Designing an antibody Fv against toxin RelG

The target is the bacterial toxin RelG: MRAQGHPWKLEFRAGAQRALEGLAQRNPHIASKLIQKIQWLRKNVDSIRHEKLRGREEYSLHFGQYRVLYELDWTQQRIVIVRVGAHNAAYRG

The starting Fv, numbered sequentially along each chain, is: VH: EVQLVESGAEVVKPGASVKMSCKASGYTLTDRYMHWIKQTPGQGLEWIGAINLDSGYTSYTQKFKVKATLTSDKSSSTAYMQLSSLTSEDSAVYFCARLRTDDDTYFDYWGQGTSVTVSS VL: DIVMTQSPASLTVSLGQRATISCRASKSGGNIVFLLRHWYQQRPGQPPKLLIYLAHNLASGVPARFNGSGSGTDFTLNIHPVEEEDAATYYCQHELNNIYTFGSGTKLEIK

Structure prediction before any mutation:
């Protein structure tokens, strides 16, 4: 059973914002679903197992072929969305 | 189906307090918050705040942080809002509302509204 | 703080024509506002009813003559063709950092 916690603050790095805006132009349905997954994340930070990227400080959230890379600031209760991209785009860092 | 039923209209004097209720019935929702929204002809819709019906955690806008107090009774699925130190500016219709799921930021379900009239 | 500006404040449209309602958010650096925009219809004496969510998606039971669109900070609600039952006030809505903000509202009258 999962308890819905305090919703965290949400911030997007400029690249992640542009990626989501571009996705919204090309496929607004997918963009909507990614945004909803990010909203779910900020309400459930305390209750989910975050998948940390090996050798990096970022965590990864998966939705189909898309990945959302994020950082957690526990002091400010803030999620920073660092990068959004299709799976193959993650190869280039 | 989800239904939100609010308490009846209130006519109250300036300086008094009023406590209204919102009872949820029907299907269980995954979002655990009950939200409260004020409506006036001049200001339209204003979000007041929300309460987590499971934990009791509350969140308010700065404008309403002193004016409003949100509470709940988990056993009866009822949320309450108390407004204190009433003035004519508090005359409004007050809605309770809920999101359907914990990935939503829009209100699928609304109560019928509680009319509050502050008159001397 | 996000300010939600709707225009026009009111409009009168002939039956069968197109109504266009605009909602503009002030910019907030580093946040995506364009996809967190929703629309509500409120008929006199009733609570608001969800019409469009996440800018583009019709809520259950909403007819296809309603269409939401937008980019950046500018969003529109289109109603075509307008019918008698569409006489109502329309609100856009946004959430940022646990604060829910509604637009100022647009009253639609049918002539």

All structures and effects on binding described here are a model's predictions, plausible estimates that have not been measured.

1. What happens when heavy Asp31Gly removes a side chain from CDR-H1? The variant ranks lower than the starting design, which remains the template, the best design so far on which each new variant is built. Heavy Asp31 forms a hydrogen bond with target Gln4 and a salt bridge with target Lys43, whereas glycine makes no lasting contact. Heavy Tyr33 and Asn52 also lose their hold on the Gln4 region. New contacts with target Lys43 and Gln17 appear elsewhere, but apparently do not compensate.

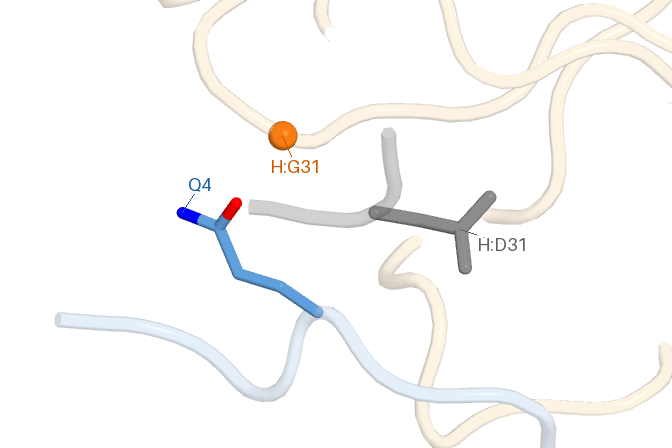
Heavy Asp31Gly near target Gln4, with the old binder laid onto the new pose; in close-ups the old side chain is gray, the new one orange and target residues blue. Only one of the repeated predictions is pictured each time, with dashes for its possible hydrogen bonds; the text counts only contacts that most of the models share.

2. How does the design respond to heavy Asn52Ser together with light Leu35Asp? Predicted binding is greatly reduced, and the mutations are dropped. In the template, heavy Asn52 in CDR-H2 hydrogen-bonds to the backbone of target Gln4, while light Leu35 in CDR-L1 rests against target Ala24, Ala31 and Ile35. The model cannot place this variant reliably, so its contacts are unknown. Burying a charge on that nonpolar patch would probably be costly, though the shorter serine may also contribute.

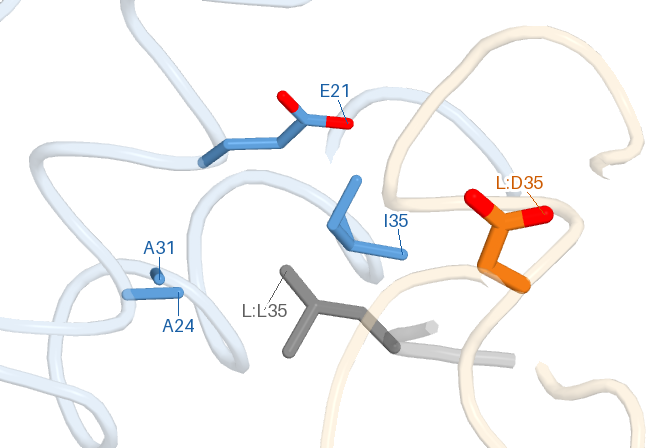
Light Leu35Asp among target Glu21, Ala24, Ala31 and Ile35, with the variant laid onto the earlier design's pose.

3. What about combining heavy Asp102Leu, light Leu35Trp and light Asn98Gln? This variant ranks far lower, with no dependable binding position, so the template stays. Tryptophan keeps light position 35 hydrophobic but may be too bulky for the space leucine fills. The other mutations alter polar contacts: heavy Asp102 in CDR-H3 hydrogen-bonds to target Asn44, and light Asn98 in CDR-L3 to target Arg42 and the Pro7 backbone. Any of these changes could be responsible.

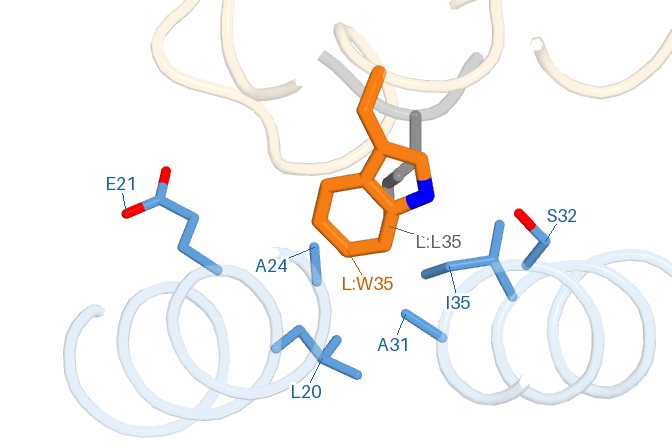
Light Leu35Trp with target Leu20, Glu21, Ala24, Ala31, Ser32 and Ile35.

4. What does light Gly30Phe do in CDR-L1? It is predicted to weaken binding and is not kept. The glycine only grazes target Gln17, and the phenylalanine ring finds no stable partner. Light Ile32 gains a backbone hydrogen bond to that glutamine, but heavy Asp31 loses target Gln4 and Lys43, and heavy Tyr33 leaves Gln4. The added bulk seems to disturb distant contacts while offering no packing of its own.

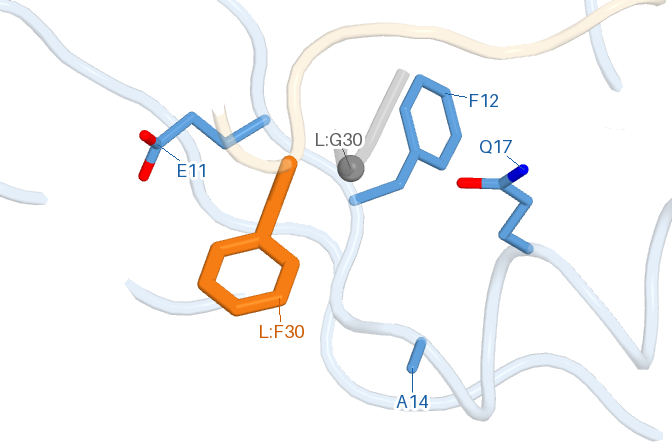
Light Gly30Phe near target Glu11, Phe12, Ala14 and Gln17.

5. How do light Gly30Val, Phe34Glu and Asn98Arg fare as a group? The modelled interaction gets much weaker, no trustworthy pose emerges, and the template is unchanged. Light Phe34 in CDR-L1 normally lies against target Glu21 and Ala24, so glutamate would trade a ring for a negative charge beside another. Arginine at light 98 would likewise face target Arg42. Repulsion is a reasonable guess at either site, but neither is separated from the other or from the valine.

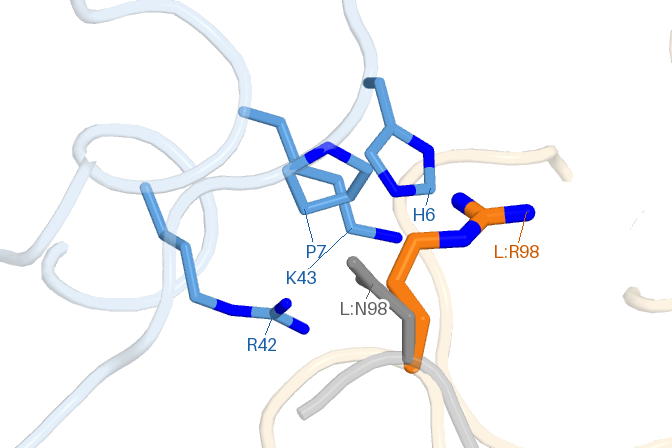
Light Asn98Arg near target His6, Pro7, Arg42 and Lys43.

6. And what of light Asn98Asp alone? Predicted binding is improved, and this variant becomes the template. Asparagine contacts target Pro7 and hydrogen-bonds to target Arg42; aspartate, almost identical in shape, gives up Pro7 and forms a salt bridge with the arginine. The pose shifts, with heavy Asp102 reaching target Lys43, light Ile32 reaching Gln17 and light His56 reaching Ala24. Heavy Asp31 loses its contacts, which are evidently dispensable in this arrangement. Matching the charge of Arg42 is a likely source of the gain.

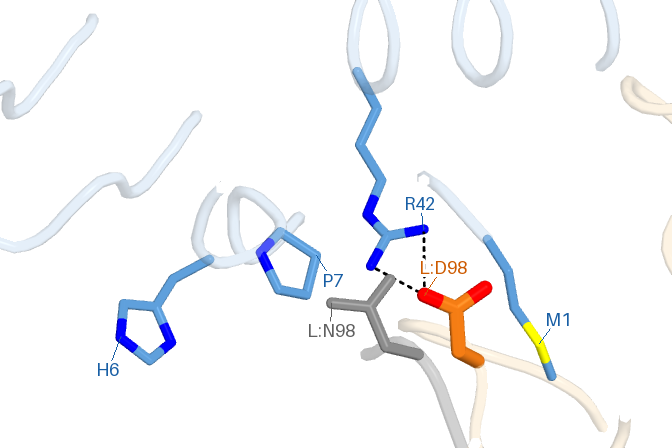
Light Asn98Asp with target Met1, His6, Pro7 and Arg42.

7. Where does heavy Thr105Phe, in CDR-H3, leave the design? It ranks lower and is set aside. Threonine sits against target Gln39, and phenylalanine extends that contact to target Ile35 and Gln36. However, the pose moves: heavy Tyr57 engages target His6, while light Ile32, His56 and Gly72 lose their contacts with target Gln17, Ala24 and Glu21, respectively. The ring may be buying local packing at the expense of the light chain's fit along that helix.

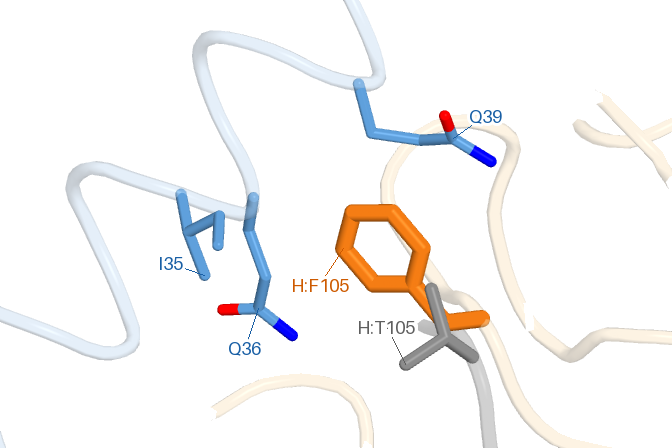
Heavy Thr105Phe beside target Ile35, Gln36 and Gln39.

8. What follows from heavy Asp103Leu, heavy Thr105Val and light Asp98Asn? Together they are predicted to weaken binding, so the template stands. Heavy Asp103 in CDR-H3 lies against target Gln36 and Trp40 and pairs with Lys43, but leucine keeps only Trp40. Valine merely brushes target Gln39 and Arg42. Light Asn98 recovers its original contacts in place of the salt bridge, and in the shifted pose light Leu96 and Asn97 no longer pack against target Leu10. Since aspartate alone helped at light 98, reversing it probably explains part of the decline.

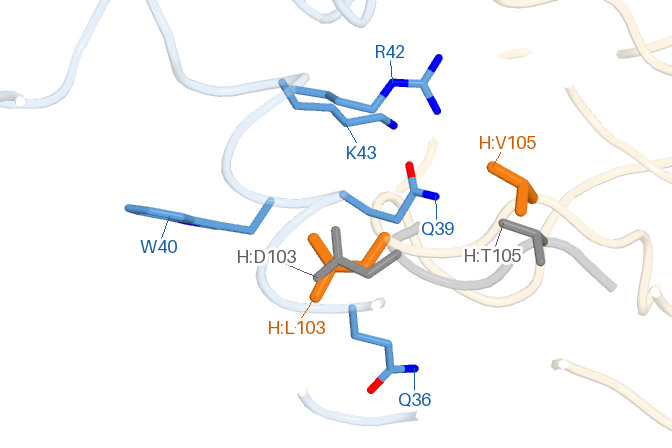
Heavy Asp103Leu and Thr105Val with target Gln36, Gln39, Trp40, Arg42 and Lys43.

9. How does the pair heavy Asp102Lys and light Asp98Tyr compare? The modelled interaction gets far weaker, and neither mutation is retained. Lysine keeps the backbone hydrogen bond to target Lys43 and adds a bond to Asn44, but cannot form aspartate's salt bridge with Lys43. Tyrosine spreads over target Pro7, Trp8, Arg42 and Lys43, also without a charge pair. The pose changes and packing on target Leu10 is lost. Although light Glu95 now pairs with Arg42, broader contact seems a poor substitute for the acids removed.

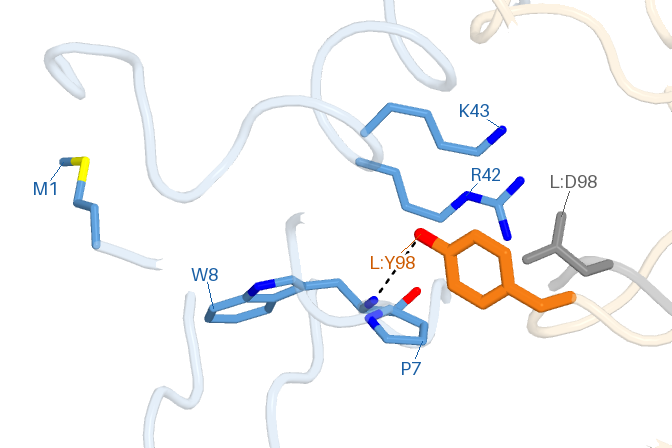
Light Asp98Tyr among target Met1, Pro7, Trp8, Arg42 and Lys43.

10. What is the effect of heavy Asp103Lys with light Asn31Ile? Predicted binding is reduced, leaving the template as it is. Lysine still lies against target Gln36 and Trp40, but puts a positive charge where aspartate paired with target Lys43. In CDR-L1, light Asn31 contacts target Glu11, whereas isoleucine only skims Gln17. As the pose shifts, the light chain also loses contacts with target Glu21 and Ala24. Either the charge reversal or the lost polar residue could account for the result.

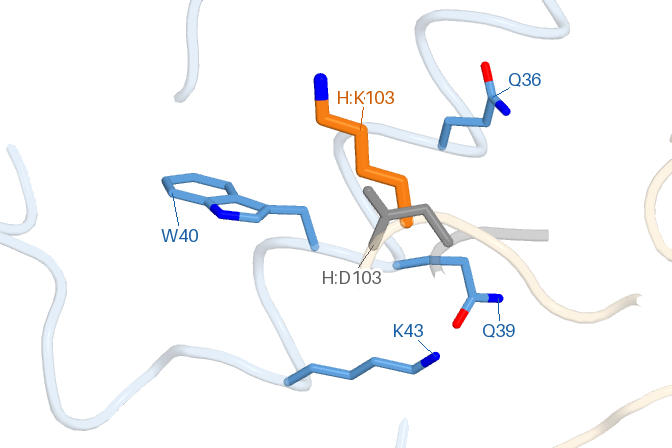
Heavy Asp103Lys near target Gln36, Gln39, Trp40 and Lys43.

11. Next come light Phe34Tyr, Leu96Phe and Asp98Thr: how do they rank? Far lower than the template, which is kept. Tyrosine preserves the ring's contact with target Glu21 and adds a hydrogen bond to Gln25. In CDR-L3, however, phenylalanine hardly reaches target Leu10, which leucine packed against, and threonine touches target Pro7 without pairing with Arg42. Neighboring light Asn97 loses its packing on Leu10 and its bond to Arg42. The damage appears concentrated in CDR-L3 and could mask a useful change at light 34.

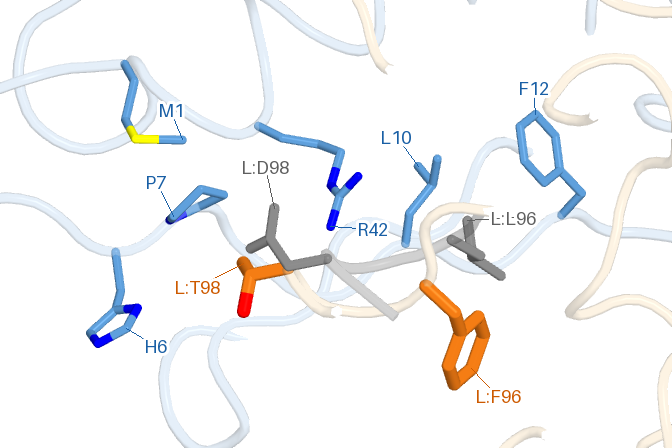
Light Asp98Thr and Leu96Phe with target Met1, His6, Pro7, Leu10, Phe12 and Arg42.

12. What comes of light Asn31Gln and Val33Ile, each adding a carbon to CDR-L1? The pair is predicted to strengthen binding and forms the new template. Glutamine keeps asparagine's contact with target Glu11 and reaches Phe12, hydrogen-bonding to its backbone. Isoleucine keeps valine's contact with target Phe12 and extends to Gln17. Light Leu35 also gains target Ala31, although light Ile32 and Asn97 lose hydrogen bonds to target Gln17 and Arg42. Extra reach with the same chemistry seems to suit this surface, but the credit cannot be divided.

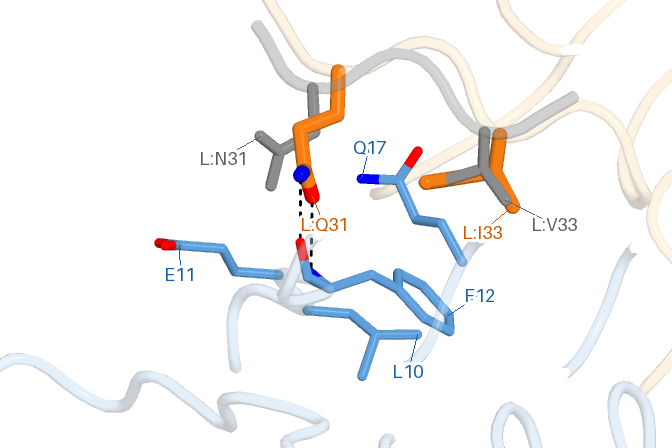
Light Asn31Gln and Val33Ile beside target Leu10, Glu11, Phe12 and Gln17.

13. How about heavy Thr101Ser with light Phe34Tyr and Leu54Asp? The modelled interaction gets stronger, and all three mutations pass into the template. Light Tyr34 lies against target Glu21 and Ala24 while bonding to Gln25, presumably through its hydroxyl. In CDR-L2, light Asp54 gives up leucine's contact with target Ile35 but adds a hydrogen bond to Ser32. Nearby, light Asn57 bonds to the backbone of target Pro28, and heavy Asp103 pairs with target Lys43. Heavy position 101 in CDR-H3 has no lasting contact before or after, so its role is unexplained. The new polar contacts plausibly help, though no mutation is isolated.

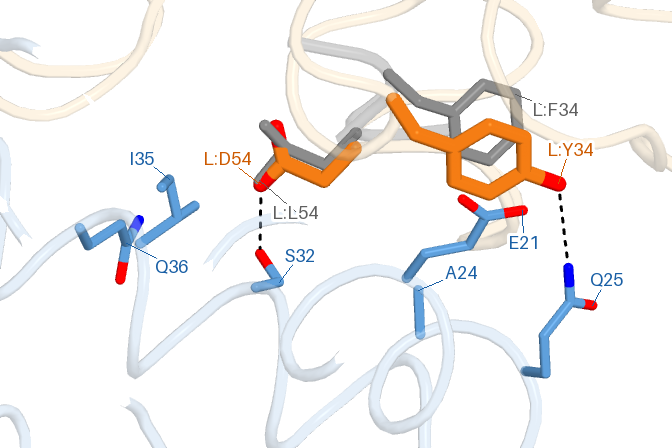
Light Leu54Asp and Phe34Tyr with target Glu21, Ala24, Gln25, Ser32, Ile35 and Gln36.

14. What do light Gln31Arg and Asp54Ser bring? This variant ranks lower and is not adopted. Arginine forms a salt bridge with target Glu11 but lacks glutamine's bond to the Phe12 backbone. Serine still touches target Ser32, without aspartate's hydrogen bond. Light Tyr34 and Gly70 also lose their bonds to target Gln25, and light Ile33 leaves Gln17. A new charge pair apparently cannot make up for this wider loss.

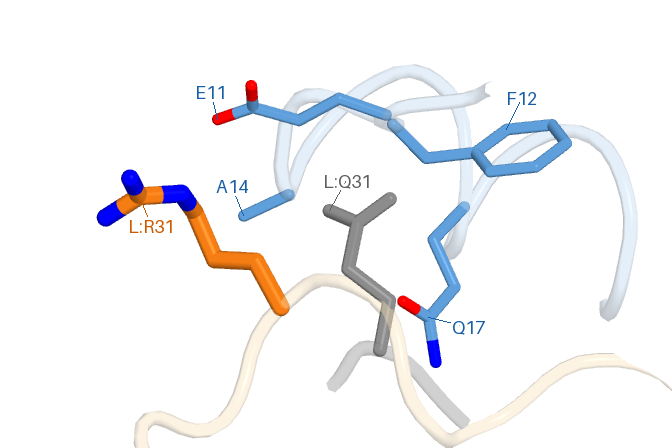
Light Gln31Arg near target Glu11, Phe12, Ala14 and Gln17, with the old binder laid onto the new pose.

15. What is the result of heavy Asp102Ser, light Asp54Leu and light His56Leu? Predicted binding is reduced, so the template holds. Serine retains the backbone bond to target Lys43, and light Leu56 in CDR-L2 covers target Ala24, Gln25 and Pro28 as histidine did. Light Leu54 regains target Ile35 but loses the hydrogen bond to Ser32. Light Asn57 and Gly70 lose bonds to target His29 and Gln25, and light Tyr34 leaves Ala24. This suggests that the region prefers polar partners, although the heavy-chain mutation may share the blame.

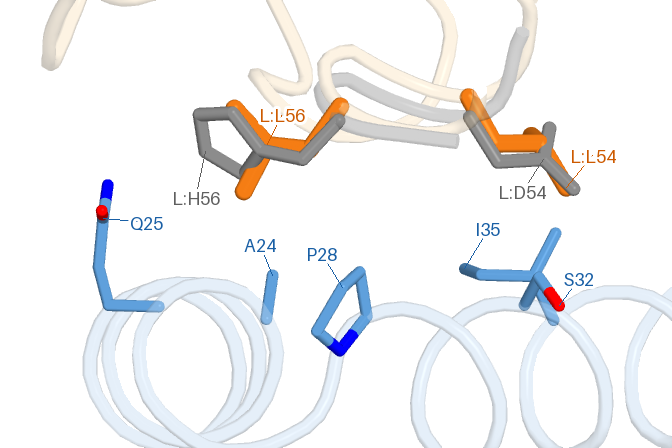
Light His56Leu and Asp54Leu with target Ala24, Gln25, Pro28, Ser32 and Ile35.

The best design overall is variant 13, which ranks far higher than the start and has a confidently predicted interface. It carries heavy Thr101Ser and light Asn31Gln, Val33Ile, Phe34Tyr, Leu54Asp and Asn98Asp.

Its sequence is: VH: EVQLVESGAEVVKPGASVKMSCKASGYTLTDRYMHWIKQTPGQGLEWIGAINLDSGYTSYTQKFKVKATLTSDKSSSTAYMQLSSLTSEDSAVYFCARLRSDDDTYFDYWGQGTSVTVSS VL: DIVMTQSPASLTVSLGQRATISCRASKSGGQIIYLLRHWYQQRPGQPPKLLIYDAHNLASGVPARFNGSGSGTDFTLNIHPVEEEDAATYYCQHELNDIYTFGSGTKLEIK

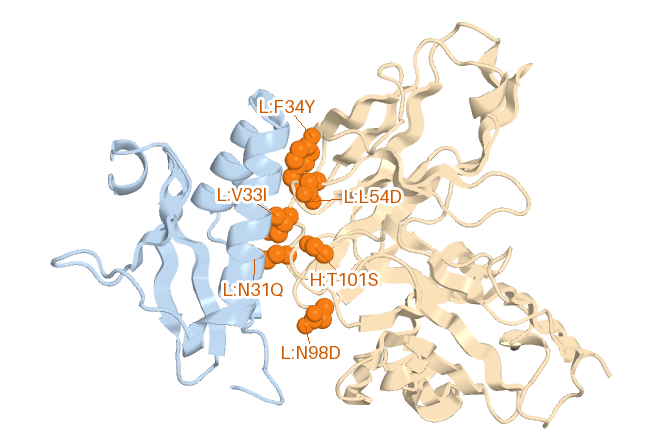
The whole final complex, with the target in pale blue, the binder in pale orange and side chains that differ from the start as orange spheres.

For RelG, the predictions favor an interface carried by the light chain and CDR-H3, with acids facing target Arg42 and Lys43. Aspartate at light 98 has the clearest support, since it helps on its own. Heavy Asp103 pairs with Lys43, flanked by heavy Asp102 and Asp104, which bond to Lys43 and Gln36.

The nonpolar parts appear to want moderately sized aliphatic side chains: light Leu35 against target Leu20, Ala24, Ala31 and Ile35, light Leu36 against Ile35, light Ile33 against Phe12, and light Leu96 against Leu10. Around these, the predictions favor hydrogen bonds from light Gln31, Tyr34, Asp54 and Asn57 to target Phe12, Gln25, Ser32 and the Pro28 region, respectively, though this evidence comes from combined mutations.

The predictions argue against phenylalanine at light 30 or heavy 105 and, less directly, against charge or extra bulk at light 35 and replacing the acids near target Arg42 and Lys43. An added contact seems worthwhile only when the rest of the binder stays well seated.